Designing an antibody against an Azospirillum HEAT repeat protein

The target is a HEAT repeat domain-containing protein from Azospirillum argentinense, possibly a single domain of it.

Target sequence: METLIRLLQTDLSAEDAAEVPAVIKDVSQDNERTAAAAVRLRGMLSKLGKPAHDVAIKVISDIASATAKKFLGL

Starting antibody Fv, with chains VH and VL: VH: EVQLQQSGAELVRPGASVKLSCTASGFTFTKHFMHWVKQRPEQGLEWIGRINPVNGDTEYDPSFQGKATITADTSSNTAYLELSSLTSEDTAVYYCTRSSEKTRRAMDYWGQGTSVTVSS VL: DIQMTQSPASLSASVGETVTITCRASGNLDGEVAWYQQKQGKSPQLLVYNTDNLMDGVPSRFSGSGSGTQYSLKINSLQPEDFGSYYCQHTDFGAIVTFGGGTKLEVK

The predicted pose of the binder on its target:
Amino acid sequence: METLIRLLQTDLSAEDAAEVPAVIKDVSQDNERTAAAAVRLRGMLSKLGKPAHDVAIKVISDIASATAKKFLGL
Amino acid sequence: EVQLQQSGAELVRPGASVKLSCTASGFTFTKHFMHWVKQRPEQGLEWIGRINPVNGDTEYDPSFQGKATITADTSSNTAYLELSSLTSEDTAVYYCTRSSEKTRRAMDYWGQGTSVTVSS
Amino acid sequence: DIQMTQSPASLSASVGETVTITCRASGNLDGEVAWYQQKQGKSPQLLVYNTDNLMDGVPSRFSGSGSGTQYSLKINSLQPEDFGSYYCQHTDFGAIVTFGGGTKLEVK
Repeated sequence: METLIRLLQTDLSAEDAAEVPAVIKDVSQDNERTAAAAVRLRGMLSKLGKPAHDVAIKVISDIASATAKKFLGL
Repeated sequence: EVQLQQSGAELVRPGASVKLSCTASGFTFTKHFMHWVKQRPEQGLEWIGRINPVNGDTEYDPSFQGKATITADTSSNTAYLELSSLTSEDTAVYYCTRSSEKTRRAMDYWGQGTSVTVSS
Repeated sequence: DIQMTQSPASLSASVGETVTITCRASGNLDGEVAWYQQKQGKSPQLLVYNTDNLMDGVPSRFSGSGSGTQYSLKINSLQPEDFGSYYCQHTDFGAIVTFGGGTKLEVK
């Protein structure tokens, strides 16, 4: 969880980085915000290089809700 | 134009603390991480840490944990570096710098540096 | 943590020569290498980011390259203003920034 947050934050603006914890929380839950959070997470993932992206995908596969996985193509 | 204006030179005694400032202008302060970098005389660059000024989140090189404290004040667009329990090893020039998502976390603008001299 | 080993530590060259400075990482990187120039008595300046992207205003005689564990900065046809110190830099996944040890480029 913490590793994923740090990994996503390092390629984001300070403003966008501050949002990462909430995005991850909504992706891990199955609530009304989950679909939007998954779409936003997909955009964050697209900014990562291959090594970071591979680590992020592994962690997301472990924590994401079924709804979020569907929007992420996992 | 982007500017990072650092506070003036410091002459301090061992065991004291010092707090350096770095005031930003010419860009949106809350869009950038602010970093501090140490350079001892005739030595290379050492990253100290960074702060997200939006939420105060910090990250430090392990060798500066307990030595350095980084803070920021968005009302004054100023980042701070506090160094505690000063020794001769803390004698250096200290730079503030910002990083940008557009340059993949590279530090694209640097302050002029603040000289800190620790002497008895 | 990924360590950056920069070589050579110092280099003497003449105006007009071509030089190459290298950085080796202890593990694979994702093109997240930056290069800085620091002239005597001045702050560092960013030259290259993301391995091979030149900052605006940097002369085209500078170029960056590399992949995996090895990255290079090449300076074609050295000019008098190019002498100084050069540093590579990487930011790891945990947001820890690591600089190479530096290369002092001196006039022969």

The site covers two largely helical stretches of the target, Arg6 to Ala18 and Lys47 to Val55, with Leu12, Ser13, Leu48 and Gly49 in loops. Antibody residues below carry VH or VL, and all others belong to the target. Numbering is sequential along each chain and follows no antibody scheme. Every complex is modeled, and every binding outcome is a prediction rather than a measurement.

1. In CDR-H2, VH Asp57 only grazes target Gln9. How would you rate VH D57Q as a change to binding? Beneficial, the prediction says. The glutamine hydrogen-bonds to Gln9, probably helped by its longer reach, and this becomes the working design on which the next replacement is made.

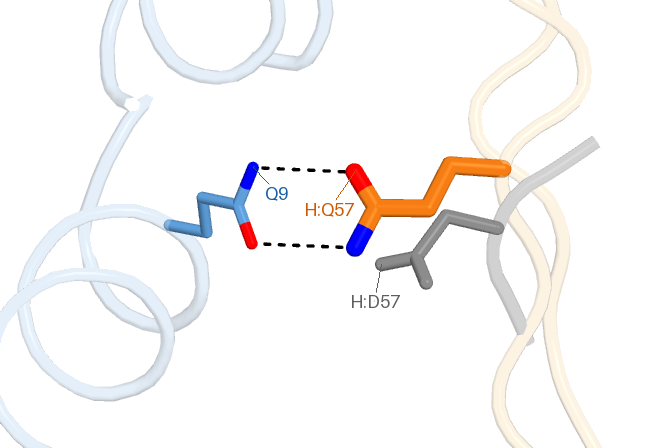
VH D57Q beside target Gln9, with the old side chain gray, the new one orange and the target blue. The close-ups each come from a single predicted structure, whose polar contacts are dashed; the discussion ignores those that don't recur across predictions.

2. VL Phe93, in CDR-L3, rests against target Leu7, Ala52 and Val55. Would you expect VL F93H to help the antibody engage? No, it is predicted to hinder engagement. Histidine only brushes Leu7, Thr10 and Ala52, suggesting that a smaller, more polar ring suits this hydrophobic patch less well. The phenylalanine stays.

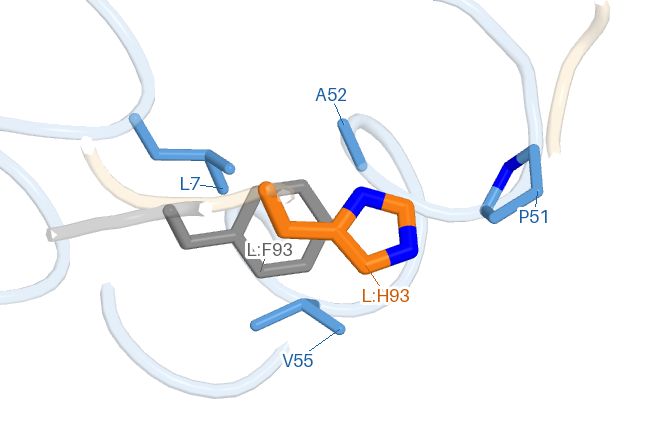
VL F93H with target Leu7, Pro51, Ala52 and Val55.

3. In the same loop, VL Ala95 lightly touches target Thr10. Which direction does binding move with VL A95N? Downward, in the model. Yet asparagine packs against Thr10 and hydrogen-bonds to both it and the Arg6 backbone. These added contacts do not explain the decline, and the replacement is dropped.

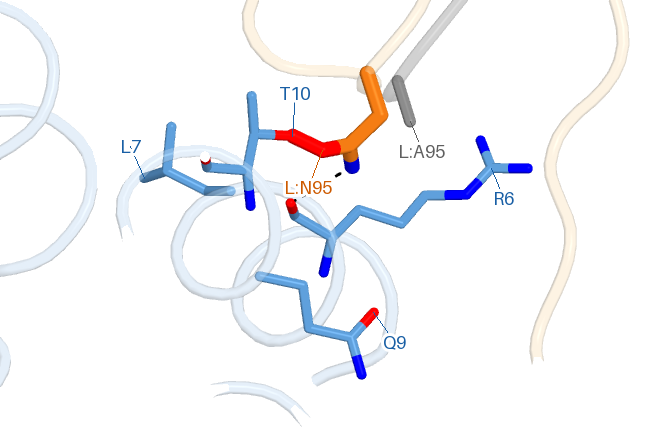
VL A95N with target Arg6, Leu7, Gln9 and Thr10.

4. VH Pro53 and VH Asn55 in CDR-H2 skim target Ala14 and Ala18 respectively, while VH Arg104 in CDR-H3 skims Thr10, Asp11 and Gly49. Does VH P53F/N55A/R104Y weaken or strengthen the grip? It greatly weakens the predicted grip. The complex cannot be modeled reliably, so the new contacts are unknown. Two added aromatic rings may be hard to fit, but no single replacement can be blamed, and none is kept.

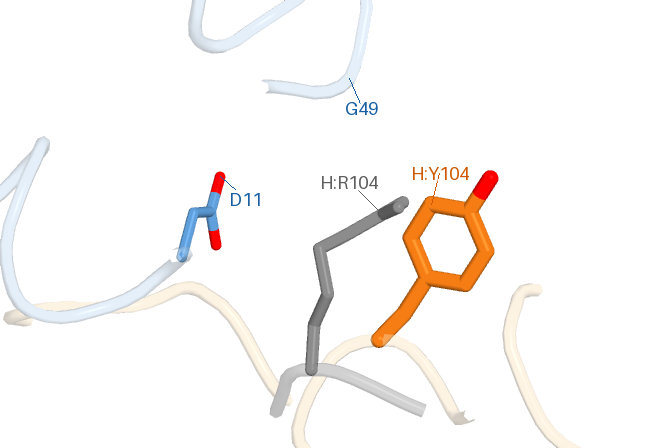
VH R104Y laid onto the earlier design's pose, near target Asp11 and Gly49.

5. VH Thr28 in CDR-H1 grazes target Glu15. In CDR-H3, VH Glu101 lies against Ser13 near the like-charged Asp16, and VH Arg104 makes the light contacts just described. How does VH T28D/E101Y/R104Y rate? Very harmful, by prediction. Again no dependable pose emerges, so contacts cannot supply a reason. The working design stands.

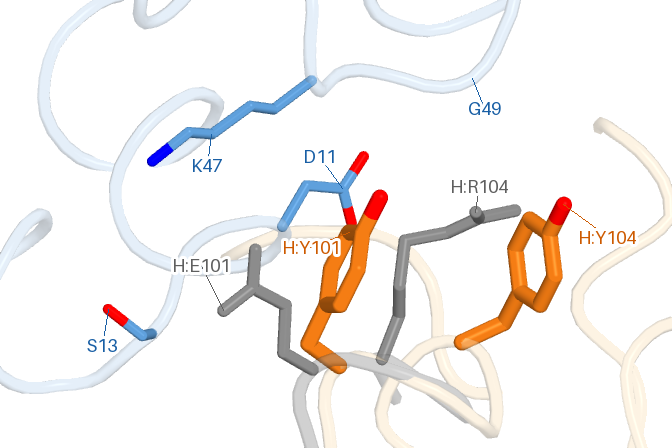
VH E101Y/R104Y laid onto the earlier design's pose, near target Asp11, Ser13, Lys47 and Gly49.

6. VH Ser99, in CDR-H3, has no lasting contact with the target. Should VH S99R help engagement? Yes, it is predicted to help greatly. Arginine hydrogen-bonds to the backbone of Gln9, Thr10 and Leu12. Its long side chain, tipped with several donors, probably reaches carbonyls left exposed where the helix gives way to a loop. The replacement joins the working design.

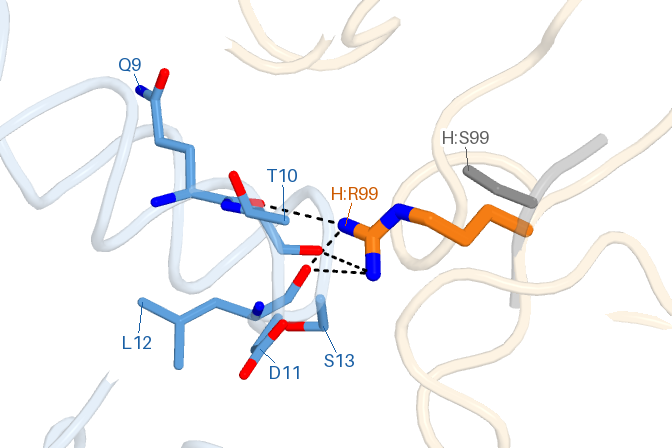
VH S99R with target Gln9 through Ser13.

7. VH His32 in CDR-H1 brushes target Ala14. VH Arg105 in CDR-H3 packs against Thr10 and forms a salt bridge with Asp11, which also lies near VL Glu32 in CDR-L1. Where does binding go with VH H32Y/R105N and VL E32G? Sharply downward, in the model. Tyrosine still brushes Ala14, glycine makes no steady contact, and asparagine keeps Thr10 but loses the bridge. A salt bridge from VH Glu101 to Lys47 also disappears. The lost charge pairs plausibly outweigh any relief from removing an acid near Asp11. All three are discarded.

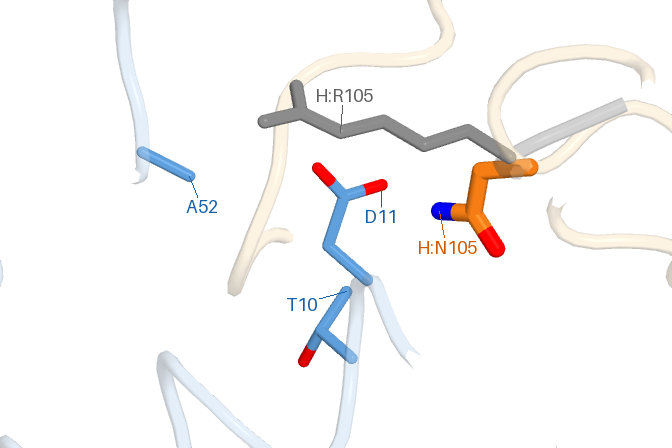
VH R105N with target Thr10, Asp11 and Ala52.

8. VH Arg104 now packs against target Asp11 and forms a salt bridge with it. VL Glu32 sits near that same acid, and VH Thr28 grazes Glu15. Do VH T28G/R104M and VL E32D tighten or loosen the grip? They are predicted to loosen it. Methionine only skims Gly49, and the other two make no steady contact. VH Arg99 also loses its Thr10 bond, and VH Glu101 its Lys47 bridge. Removing a positive partner of Asp11 is a likely contributor, though it is not tested alone. The working design is unchanged.

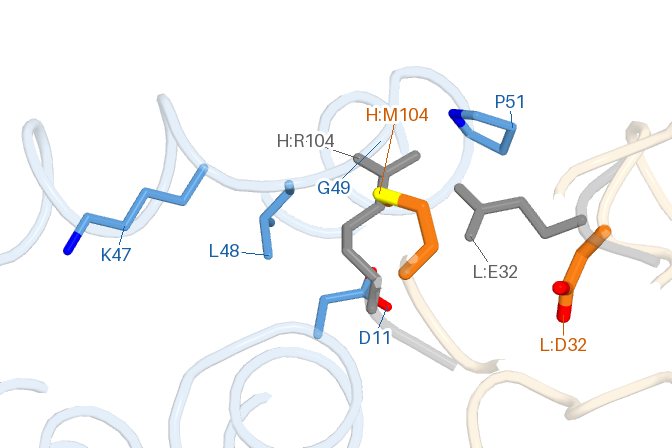
VH R104M and VL E32D with target Asp11, Lys47, Leu48, Gly49 and Pro51.

9. VH Val54 in CDR-H2 nestles against target Ala14, Glu15 and Ala18, VH Arg99 holds the target backbone, and VL Val97 in CDR-L3 makes no consistent contact. How would you judge VH V54R/R99S with VL V97L? Very harmful to predicted binding. No trustworthy pose is found. Undoing the earlier gain at VH 99 probably matters, and a bulky arginine may fit poorly in the valine's place. None is carried forward.

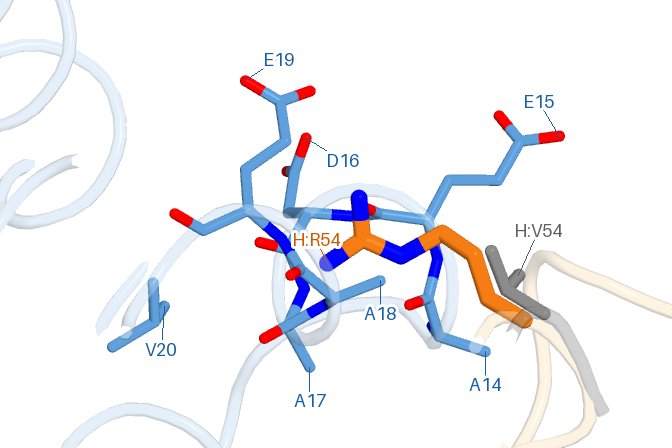
VH V54R laid onto the earlier design's pose, near target Ala14 through Val20.

10. VH Pro53 lightly touches target Ala14, VH Arg99 bonds to the Gln9, Thr10 and Leu12 backbone, and VH Arg104 pairs with Asp11. Would VH P53T/R99G/R104Q aid engagement? No, it is expected to hinder it severely. Threonine keeps the light touch, glycine loses the backbone bonds, and glutamine lies against Asp11, Leu12 and Ser13 without a salt bridge. The VH Glu101 bridge to Lys47 goes too. Packing seems a poor substitute for these polar links, and the design is set aside.

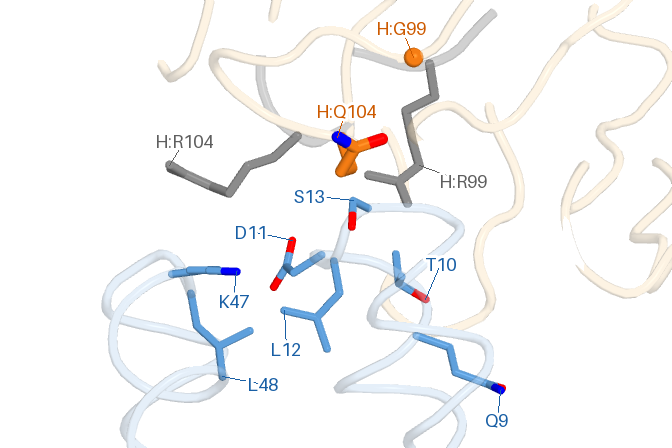
VH R99G/R104Q with target Gln9 through Ser13, Lys47 and Leu48.

11. VH His32 has only a glancing contact with target Ala14. Which way does binding move with VH H32Y alone? Nowhere; the prediction stays about flat. Tyrosine makes the same faint contact, which suggests that the loss in design 7 came from the other replacements. The histidine remains.

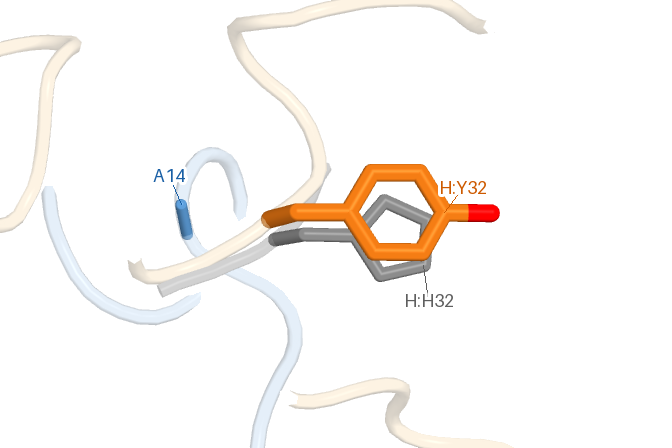
VH H32Y with target Ala14.

12. VL Asp30, in CDR-L1, leans on target Pro51. Does VL D30P weaken or strengthen the grip? Neither, the modeled grip is essentially unchanged. Proline also leans on Pro51, so this contact appears not to need a charge. VL Phe93 gains a backbone hydrogen bond with Leu7 to no evident benefit, and the replacement is not kept.

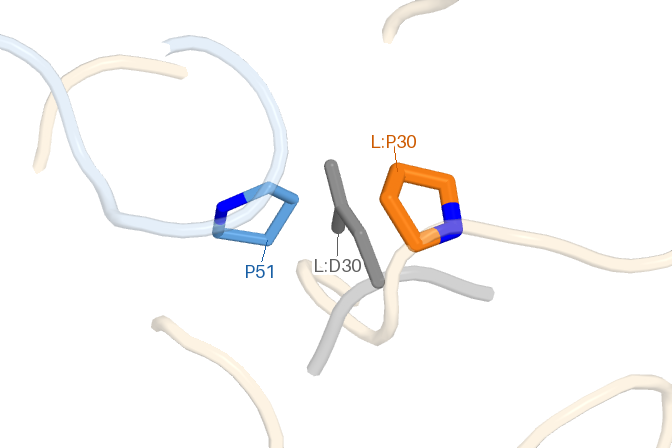
VL D30P with target Pro51.

13. VH Phe33, in CDR-H1, covers target Ala14 and Ala17. How would you rate VH F33W? Neutral, by prediction. Tryptophan keeps both contacts, reaches Gln9 and hydrogen-bonds to the Leu12 backbone, while VH Arg99 trades its backbone bond with Thr10 for one with Asp11. Either ring seems sufficient to cover the alanines, and the phenylalanine stays.

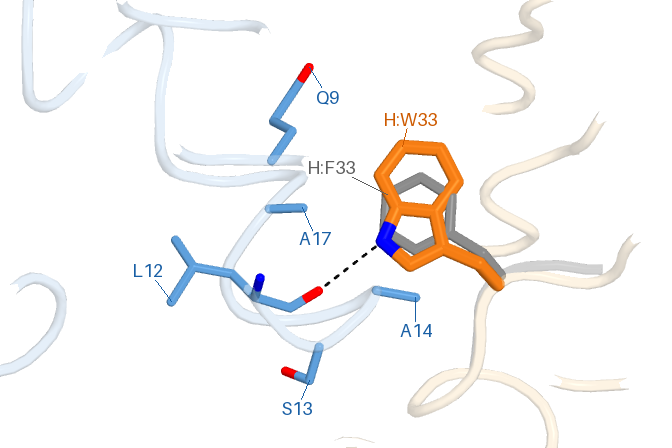
VH F33W with target Gln9, Leu12, Ser13, Ala14 and Ala17.

14. VH Lys31, also in CDR-H1, shares a backbone hydrogen bond with target Ala14 and packs against Glu15. Would you expect VH K31R to help? No, predicted engagement seems unaffected. Arginine preserves both contacts and adds a salt bridge to Glu15, perhaps too exposed to water to count for much. The lysine is retained.

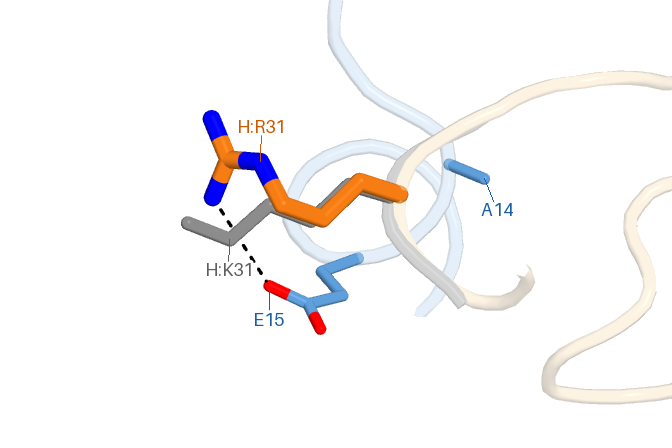
VH K31R with target Ala14 and Glu15.

15. VH Gln57 by now only grazes target Gln9, while VL Gly94 and VL Ala95 in CDR-L3 brush Arg6 and Thr10 respectively. Which direction does binding take with VH Q57D and VL G94A/A95G? Upward, in the model. The restored aspartate forms a salt bridge with Arg6, although VH Arg50 now lies near that positive charge too. Both new VL residues make only light contacts, and VL Phe93 gains a backbone bond with Leu7. The charge pair or a resettled loop could be responsible, so the credit is shared, and all three are kept.

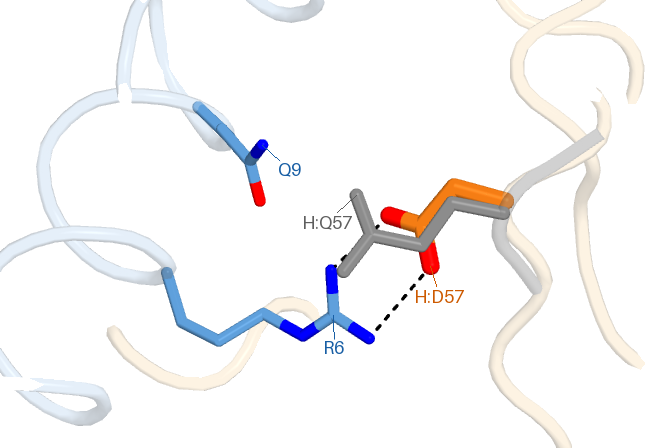
VH Q57D with target Arg6 and Gln9.

Design 15 is the best overall and is predicted to bind far better than the start, with a confidently modeled interface. Because VH 57 has returned to aspartate, its net replacements are VH S99R and VL G94A/A95G.

Final sequence: VH: EVQLQQSGAELVRPGASVKLSCTASGFTFTKHFMHWVKQRPEQGLEWIGRINPVNGDTEYDPSFQGKATITADTSSNTAYLELSSLTSEDTAVYYCTRRSEKTRRAMDYWGQGTSVTVSS VL: DIQMTQSPASLSASVGETVTITCRASGNLDGEVAWYQQKQGKSPQLLVYNTDNLMDGVPSRFSGSGSGTQYSLKINSLQPEDFGSYYCQHTDFAGIVTFGGGTKLEVK

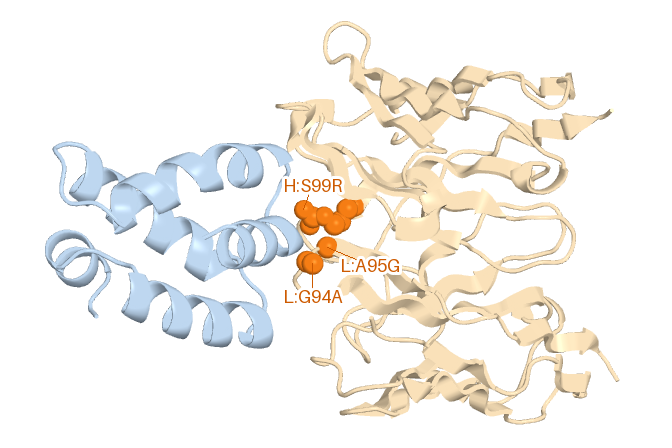
The whole final complex, with the target pale blue, the antibody pale orange and side chains that differ from the start as orange spheres.

The predictions most clearly favor arginine at VH 99, bonding to the target backbone at Gln9, Thr10 and Leu12. They also favor keeping VH Arg104 and VH Arg105 against Asp11, though that evidence comes from combined replacements. In the best design, acids answer the target's positive charges: VH Asp57 and VH Glu59 meet Arg6, and VH Glu101 meets Lys47. The choice at VH 57 may depend on context, since glutamine is favored in the starting antibody.

Around this polar center, the models favor a hydrophobic ring at VL 93 over Leu7, Pro51, Ala52 and Val55, with small residues at VL 94 and 95. An aromatic side chain at VH 33 and the compact VH Val54 cover the target's alanines, while VH Thr30, VH Lys31 and VH Asn52 hydrogen-bond to Ala14 or Glu15. The predictions argue against histidine at VL 93, asparagine at VL 95 and combinations that remove the CDR-H3 arginines. An extra contact does not by itself mean stronger predicted binding.